User: How does this antibody Fv sit on its target, a stretch of the MMS19 nucleotide excision repair protein from leotiomyceta?

Target: MAELQDFMLVAEKDRDEAMRIAGVVASKLESKQTTLIDIVKSLGEYINDEDASIRGKAVSYLTAVIIALPDKFLSRQQIQVLTTFFCARIEDGGSITGLRTLHGMERFDKSMAQDTFRA

Starting design: VH: QVQLQQSGPRLVRPSQTLSLTCAISGDSINYWFLFWSWIRQSPSRGLEWLGRTYYQGRWRNDYAVSVKSRITVNPDTSRNQFTLQLNSVTPEDTALYYCARGVGIGLFYAFDYWGQGTLVTVSS VL: QSALTQPASVSGSPGQSITISCTGTSSDVLEDNPVSWYQQHPDKAPKVLLYDDSERASGVSSRFSGSKSGNTASLTISGLQAEDQADYHCSSALSINYIVFGGGTKLTVL

Computed backbone of the complex, before any changes:
């Protein structure tokens, strides 16, 4: 929660600080101090906000956290669900961020990334 | 605070349709990664997941094999609620019915908020 | 009928530890599928205790712990208290779109 709010404040102003915050969250995931389910719960209303700028920052937060995760951290099923989500973000007109996240996920499963880009 | 409030009739005759409503407060029914389920409980079967509705770019449904031919779960975004309809009920459908919010990514899934429960009796 | 088998009942005395098992009826059902656990007091809705095999939900006492080995998940309650007397249910998402519960376990605190 606190990391999300801090990320949202700096996302367009200070990329280095935004990525540092995301790295803290990724470290908490690795050490099981938090879970992906808790992260998406904290994103709740933001990724569904009527304001595209707020949705974009929320997608950027999730993107930055995923990119900071080590190889093979995500399960195949998690990759499949997240790929569907980010494909919908591309269709929302939302985001170069969605494309960057799908590219970052490629290191987890290249076959999934290939299928996503064909869509 | 997320709250799920159930309503609907408590007595249904055999062959009729069981209809229940779950009203959501503190959330919006169309949020991503949230799933809106119906679960029932009886002494003979324990807890039984029946099905769900959820929004992921479009509205989707998943139903348990045991009821798939008879069940419909529908969202109503304007009222922020979802419904259960179970057709052609028999006394075997007598149970305590719950709505629940699920949250999950992939196989990772938890029911973190539950309605208060509605005991439905199917009897002549 | 359930894809997940739990003992019908377990009992323990205050202060003891008890363990409730949840086993897939096929030999590998739970190896790749995360398990969640629910506590249900009489006349109340279930409440989530654990998810992802071992992660405690917010506000759940550290006396509740979870583990999984092969096709068997376990809920352990340490320092048993009278208020722990309840039904306990395991659940797993066997596929991205299909969810099952165990038959439930009644815990009696003697």
């Amino acid at each position: 929660m606190a990391e999300l709010q801090d990320f949202m404040l700096v996302a367009e102003k200070d990329r280095d600080e935004a990525m540092r915050i995301a790295g803290v969250v990724a470290s908490k995931l690795e050490s099981k101090q938090t879970t992906l389910i808790d992260i998406v719960k904290s994103l709740g209303e933001y990724i569904n906000d009527e304001d595209a700028s707020i949705r974009g920052k929320a997608v950027s937060y999730l993107t930055a956290v995923i990119i900071a995760l080590p190889d093979k951290f995500l399960s195949r099923q998690q990759i499949q669900v997240l790929t569907t989500f980010f494909c919908a973000r591309i269709e929302d007109g939302g985001s170069i961020t969605g494309l960057r996240t799908l590219h970052g996920m490629e290191r987890f499963d290249k076959s999934m990334a290939q299928d996503t880009f064909r869509a | 605070q997320v709250q799920l409030q159930q309503s609907g009739p408590r007595l249904v005759r055999p062959s009729q349709t069981l209809s229940l409503t779950c009203a959501i407060s503190g959330d919006s029914i169309n949020y991503w990664f949230l799933f809106w389920s119906w679960i029932r409980q009886s002494p003979s079967r324990g807890l039984e997941w029946l099905g769900r509705t959820y929004y992921q770019g479009r509205w989707r449904n998943d139903y348990a094999v045991s009821v798939k031919s008879r069940i419909t779960v529908n969202p109503d975004t304007s009222r922020n609620q979802f419904t259960l309809q179970l057709n052609s009920v028999t006394p075997e459908d007598t149970a305590l019915y719950y709505c629940a919010r699920g949250v999950g990514i992939g196989l990772f899934y938890a029911f973190d908020y539950w309605g208060q429960g509605t005991l439905v009796t199917v009897s002549s | 009928q359930s894809a997940l088998t739990q003992p019908a009942s377990v009992s323990g005395s205050p202060g003891q530890s008890i363990t409730i098992s949840c086993t897939g009826t096929s030999s590998d059902v739970l190896e790749d599928n995360p398990v969640s656990w629910y506590q249900q007091h009489p006349d109340k809705a279930p409440k989530v205790l654990l998810y992802d095999d071992s992660e405690r939900a917010s506000g759940v006492s550290s006396r509740f712990s979870g583990s999984k080995s092969g096709n068997t998940a376990s809920l352990t309650i340490s320092g048993l208290q009278a208020e722990d007397q309840a039904d306990y249910h395991c659940s797993s998402a066997l596929s991205i779109n299909y969810i099952v519960f165990g038959g439930g376990t009644k815990l009696t605190v003697l």

Model: It lies across a largely helical surface. All structures and binding outcomes here are computed, not measured. HC and LC mark the binder's heavy and light chains, and every chain is numbered sequentially.

HC Trp32, Phe33 and Ile105 cover a hydrophobic target patch including Val40, Val81, Leu82 and Phe85. HC Val103, HC Phe108 and LC Tyr51 gather around target Ile37, while target Lys41 forms a salt bridge with HC Asp112.

User: What happens with serine in place of HC Gly104 and threonine in place of LC Ile96?

Model: This candidate is predicted to bind worse, so the start remains the incumbent. The glycine grazes target Ile37, and the isoleucine rests against target Val81. The candidate cannot be placed reliably, so crowding or lost hydrophobic contact is only a guess.

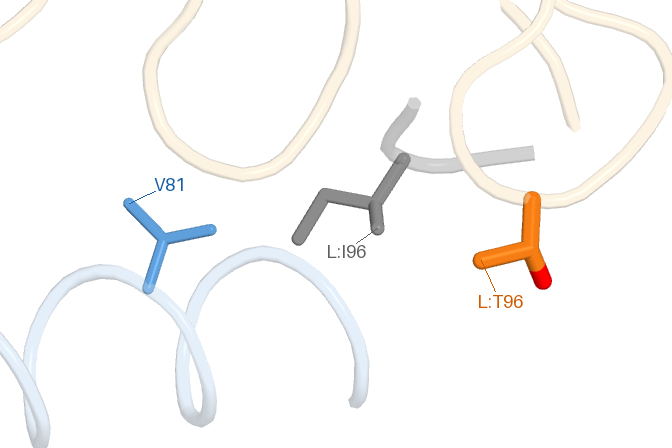
Threonine (orange) in place of LC Ile96 (gray), laid onto the earlier pose beside target Val81 (blue). Dashes in these pictures mark polar contacts in a single prediction; only those that persist from model to model count as bonds in the text.

User: And aspartate in place of HC Phe108?

Model: It is predicted to bind far better and becomes the incumbent. Both side chains touch target Ile37, and HC Ile105 loses contact with target Val40, so the contacts do not explain the gain. Perhaps this CDR-H3 position suits something smaller or more polar.

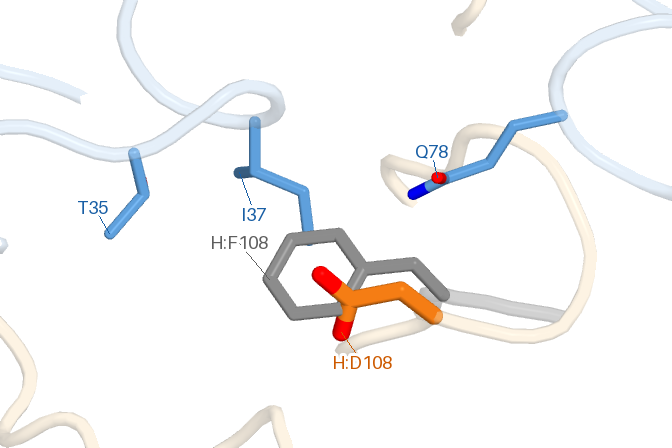
Aspartate in place of HC Phe108, with target Thr35, Ile37 and Gln78.

User: What about arginine in place of HC Phe33 with leucine in place of HC Arg101?

Model: Predicted binding is far worse, and neither is kept. The phenylalanine nestles among target Val40, Val81, Leu82 and Phe85, where burying a charge would probably be costly. The leucine removes a positive charge near target Lys41, but without a trustworthy pose or separate variants, its effect is unknown.

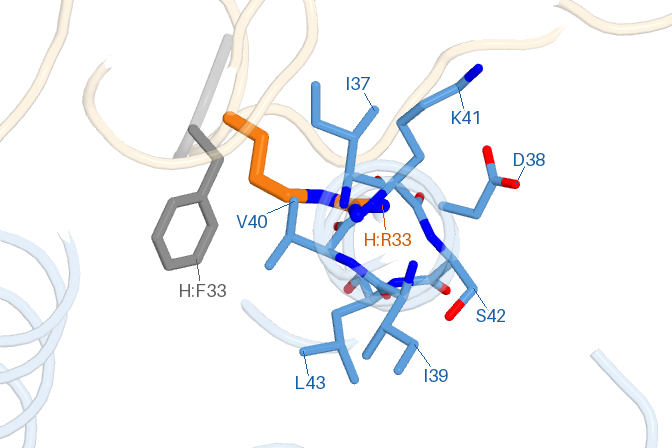
Arginine in place of HC Phe33, laid onto the earlier pose beside target Ile37 through Leu43.

User: How does proline in place of HC Gly106 fare?

Model: It is predicted to bind far worse, so glycine stays. The glycine skims target Gln77, Gln78 and Val81, and no dependable pose emerges with proline. Its ring may crowd that surface or forbid a backbone shape the loop needs.

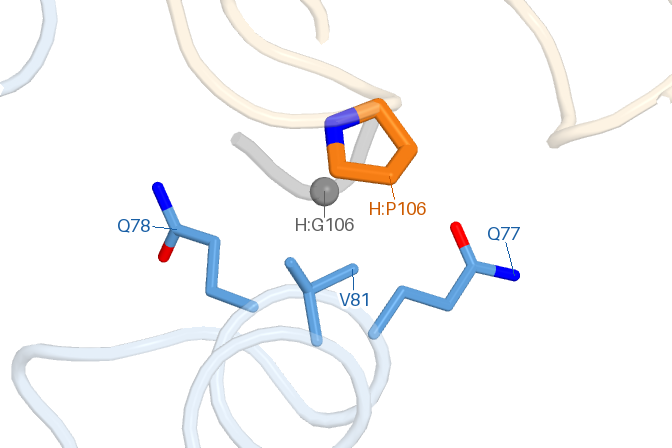
Proline in place of HC Gly106, with target Gln77, Gln78 and Val81.

User: Suppose glutamate goes in place of HC Ala110, and lysine in place of LC Glu55?

Model: The pair is predicted to bind better, and both carry forward. Where alanine only brushes target Ile37, glutamate lies against it and adds a salt bridge to target Lys41. LC position 55 touches target Thr35 with either side chain. The new bridge is a plausible contributor, though neither substitution is isolated.

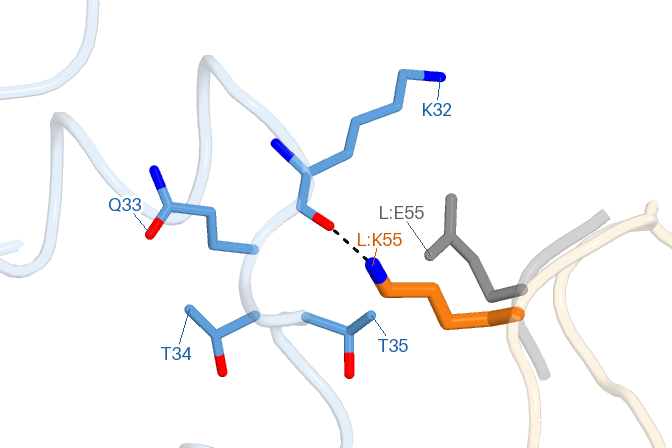
Lysine in place of LC Glu55, with target Lys32, Gln33, Thr34 and Thr35.

User: What of alanine in place of HC Gly106 plus lysine in place of HC Glu110?

Model: The incumbent holds, as this candidate is predicted to bind far worse. Lysine trades the bridge to target Lys41 for one to target Asp38. Alanine presses on target Gln77 and Gln78, while HC Leu107 leaves Gln77 and LC Tyr51 loses a hydrogen bond to target Thr35. Either the reversed charge or a shifted loop could be responsible.

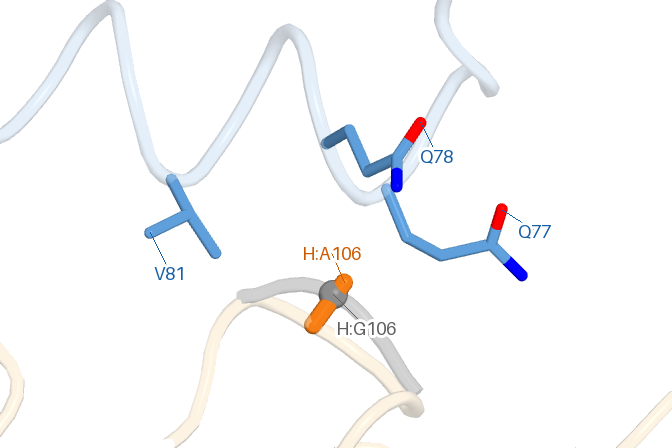
Alanine in place of HC Gly106, with target Gln77, Gln78 and Val81.

User: And phenylalanine in place of HC Leu107, with glutamate in place of LC Lys55?

Model: Together they are predicted to bind worse and are dropped. The positions still touch target Gln77 and Thr35 respectively, while HC Ile105 exchanges target Leu82 for Val40. The ring may nudge the loop, or glutamate may be less welcome near acidic target Asp38.

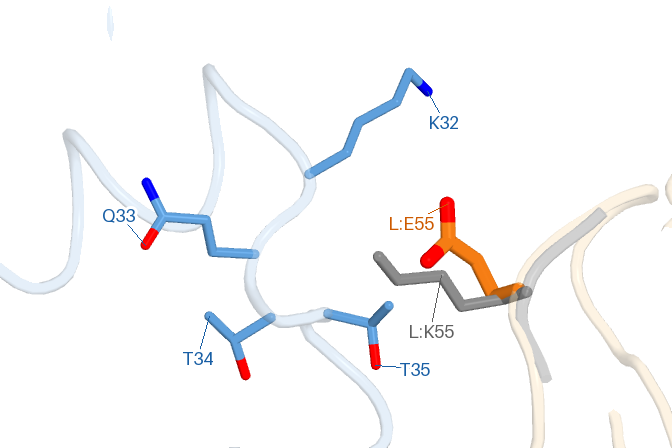
Glutamate in place of LC Lys55, with target Lys32, Gln33, Thr34 and Thr35.

User: What does serine in place of HC Asp108 do?

Model: Predicted binding is about the same, and aspartate stays. Both touch target Ile37. This suggests the earlier gain comes from replacing phenylalanine with something small and polar, with no need for a negative charge.

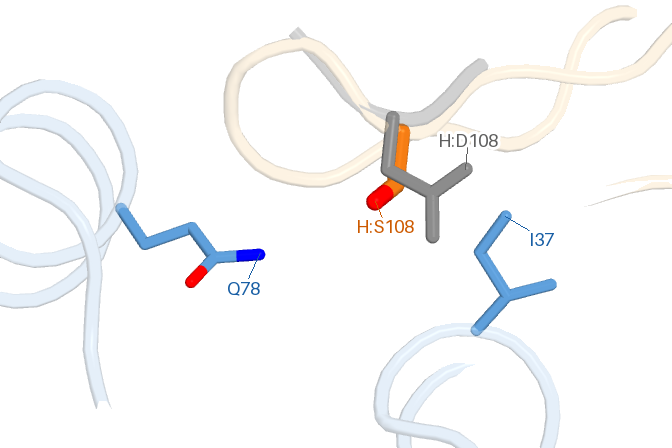
Serine in place of HC Asp108, with target Ile37 and Gln78.

User: How about proline in place of HC Phe33 and serine in place of HC Asp112?

Model: That combination is predicted to bind far worse and is set aside. It removes both the aromatic ring in the hydrophobic patch and a charged partner of target Lys41. Either loss could matter, but the modelled pose is too uncertain to show new contacts.

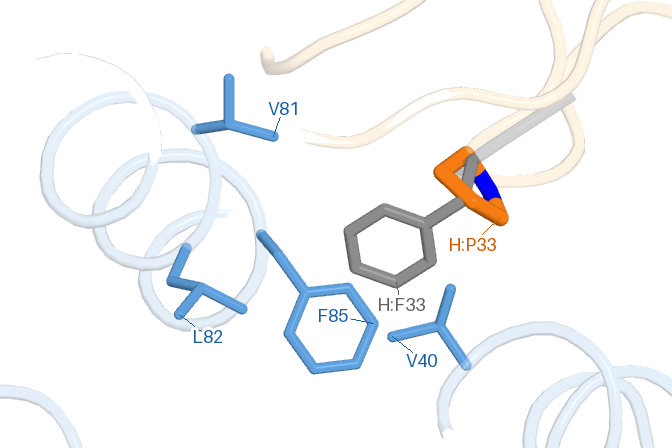
Proline in place of HC Phe33, with target Val40, Val81, Leu82 and Phe85.

User: What if serine in place of HC Asp112 comes with phenylalanine in place of HC Tyr31?

Model: This too is predicted to bind far worse, leaving the incumbent unchanged. Phenylalanine keeps tyrosine's contact with target Gly44 and adds Asn48. Serine makes no lasting contact, so its position's bridge to target Lys41 disappears. HC Arg101 also parts from Lys41, and LC Tyr51 loses its hydrogen bond to target Thr35. The missing bridge is a likely cause, though not an isolated one.

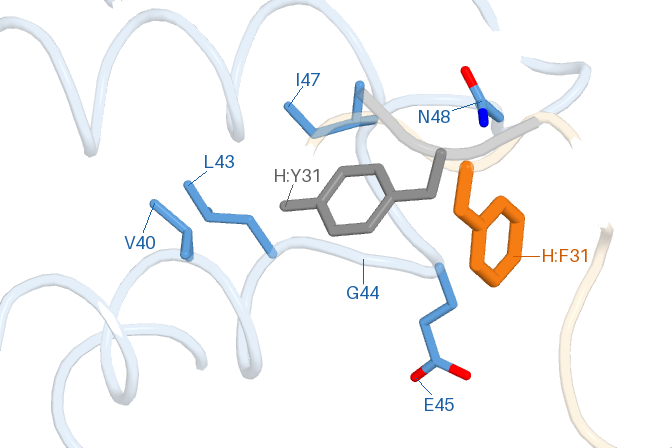
Phenylalanine in place of HC Tyr31, with target residues including Gly44, Glu45 and Asn48.

User: And threonine in place of HC Tyr31, alongside aspartate in place of HC Arg101?

Model: The prediction is worse binding, so neither is adopted. Threonine stays against target Gly44 and hydrogen-bonds to Asn48. Aspartate removes the like charge beside target Lys41 but finds no stable target partner, and the hydrogen bond from LC Tyr51 to target Thr35 is again lost. The arginine may have a structural role that these contacts miss.

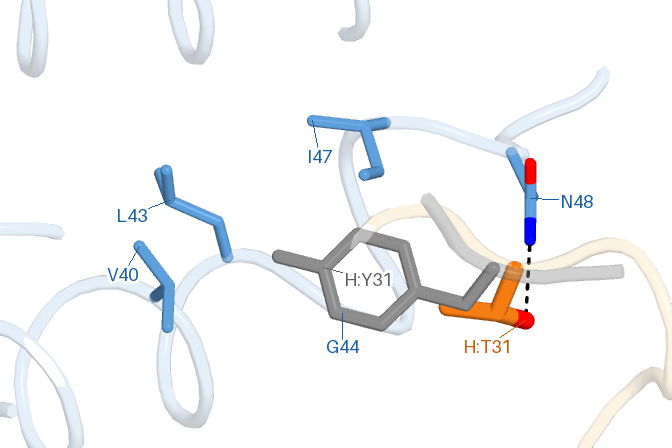
Threonine in place of HC Tyr31, with target residues including Gly44, Ile47 and Asn48.

User: What comes of tyrosine in place of HC Leu107?

Model: It is predicted to bind worse, and leucine remains. Leucine sits against target Gln77, which tyrosine hardly reaches. A long, flat ring apparently fits here less well than a branched aliphatic side chain.

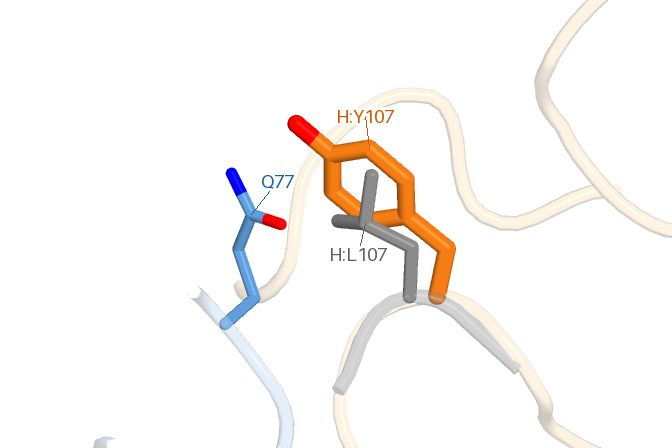
Tyrosine in place of HC Leu107, with target Gln77.

User: And leucine in place of HC Ser28?

Model: Predicted binding is essentially unchanged, so serine stays. Neither residue holds a contact with the target, which probably leaves the added hydrophobic surface nothing to cover.

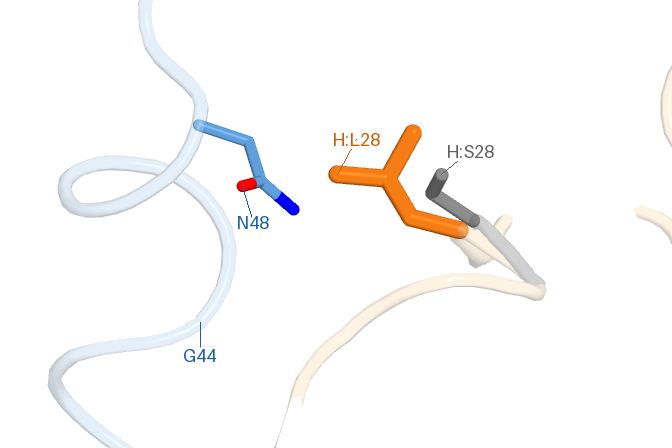
Leucine in place of HC Ser28, with target Gly44 and Asn48.

User: How does serine in place of HC Gly106 compare?

Model: It is predicted to bind far worse than the incumbent and is discarded. Serine bears on target Gln77 and Gln78, which glycine only skims. HC Ile105 gains target Val40 and Val81, and HC Asp108 hydrogen-bonds to Gln78, but it loses target Ile37 while HC Leu107 loses Gln77. Taken with proline and alanine, this suggests that even a small side chain disturbs the loop's fit.

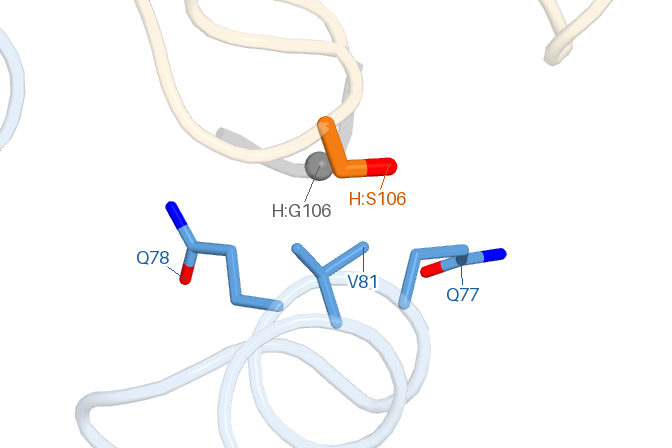
Serine in place of HC Gly106, with target Gln77, Gln78 and Val81.

User: What about threonine in place of HC Tyr31 with asparagine in place of LC Tyr51?

Model: This candidate is predicted to bind better and takes over as incumbent. Threonine again keeps target Gly44 and hydrogen-bonds to Asn48. Asparagine, a framework residue here, retains target Ile37 but gives up tyrosine's hydrogen bonds to target Thr35 and Asp38. Meanwhile HC Asp108 gains a hydrogen bond to target Gln78, and HC Asp112 settles against target Lys41. Smaller side chains may let CDR-H3 seat better, but neither substitution can be credited alone.

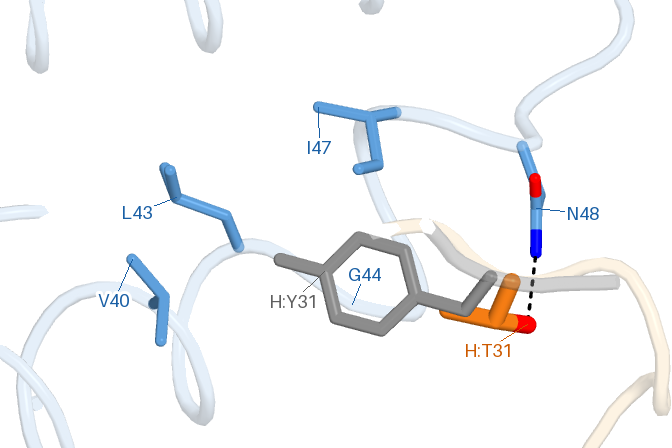
Threonine in place of HC Tyr31, with target residues including Val40, Gly44 and Asn48.

User: Which design is best overall?

Model: This incumbent, which has a confidently modelled interface and is predicted to bind far better than the start. It differs by HC Thr31, Asp108 and Glu110, and LC Asn51 and Lys55.

Final design: VH: QVQLQQSGPRLVRPSQTLSLTCAISGDSINTWFLFWSWIRQSPSRGLEWLGRTYYQGRWRNDYAVSVKSRITVNPDTSRNQFTLQLNSVTPEDTALYYCARGVGIGLDYEFDYWGQGTLVTVSS VL: QSALTQPASVSGSPGQSITISCTGTSSDVLEDNPVSWYQQHPDKAPKVLLNDDSKRASGVSSRFSGSKSGNTASLTISGLQAEDQADYHCSSALSINYIVFGGGTKLTVL

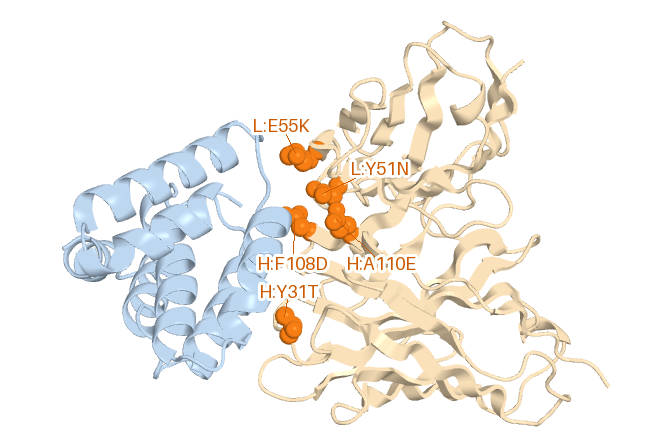
The final complex, with the target pale blue, the binder pale orange and side chains differing from the start as orange spheres.

User: What does this target want from a binder?

Model: The predictions favor hydrophobic cover for its helices: aromatic HC Trp32 and Phe33 around target Phe85, and aliphatic HC Val103, Ile105 and Leu107 along CDR-H3, with glycine at HC 106. They favor acidic HC Glu110 and Asp112 around target Lys41, and a small polar residue at HC 108. HC Thr31, LC Asn51 and LC Lys55, which bridges to target Asp38 in the final model, have support only in combination.

They argue against any side chain at HC 106 and aromatic rings at HC 107 or 108. Replacing HC Phe33, Arg101, Glu110 or Asp112 also looks risky, although that evidence comes from paired substitutions.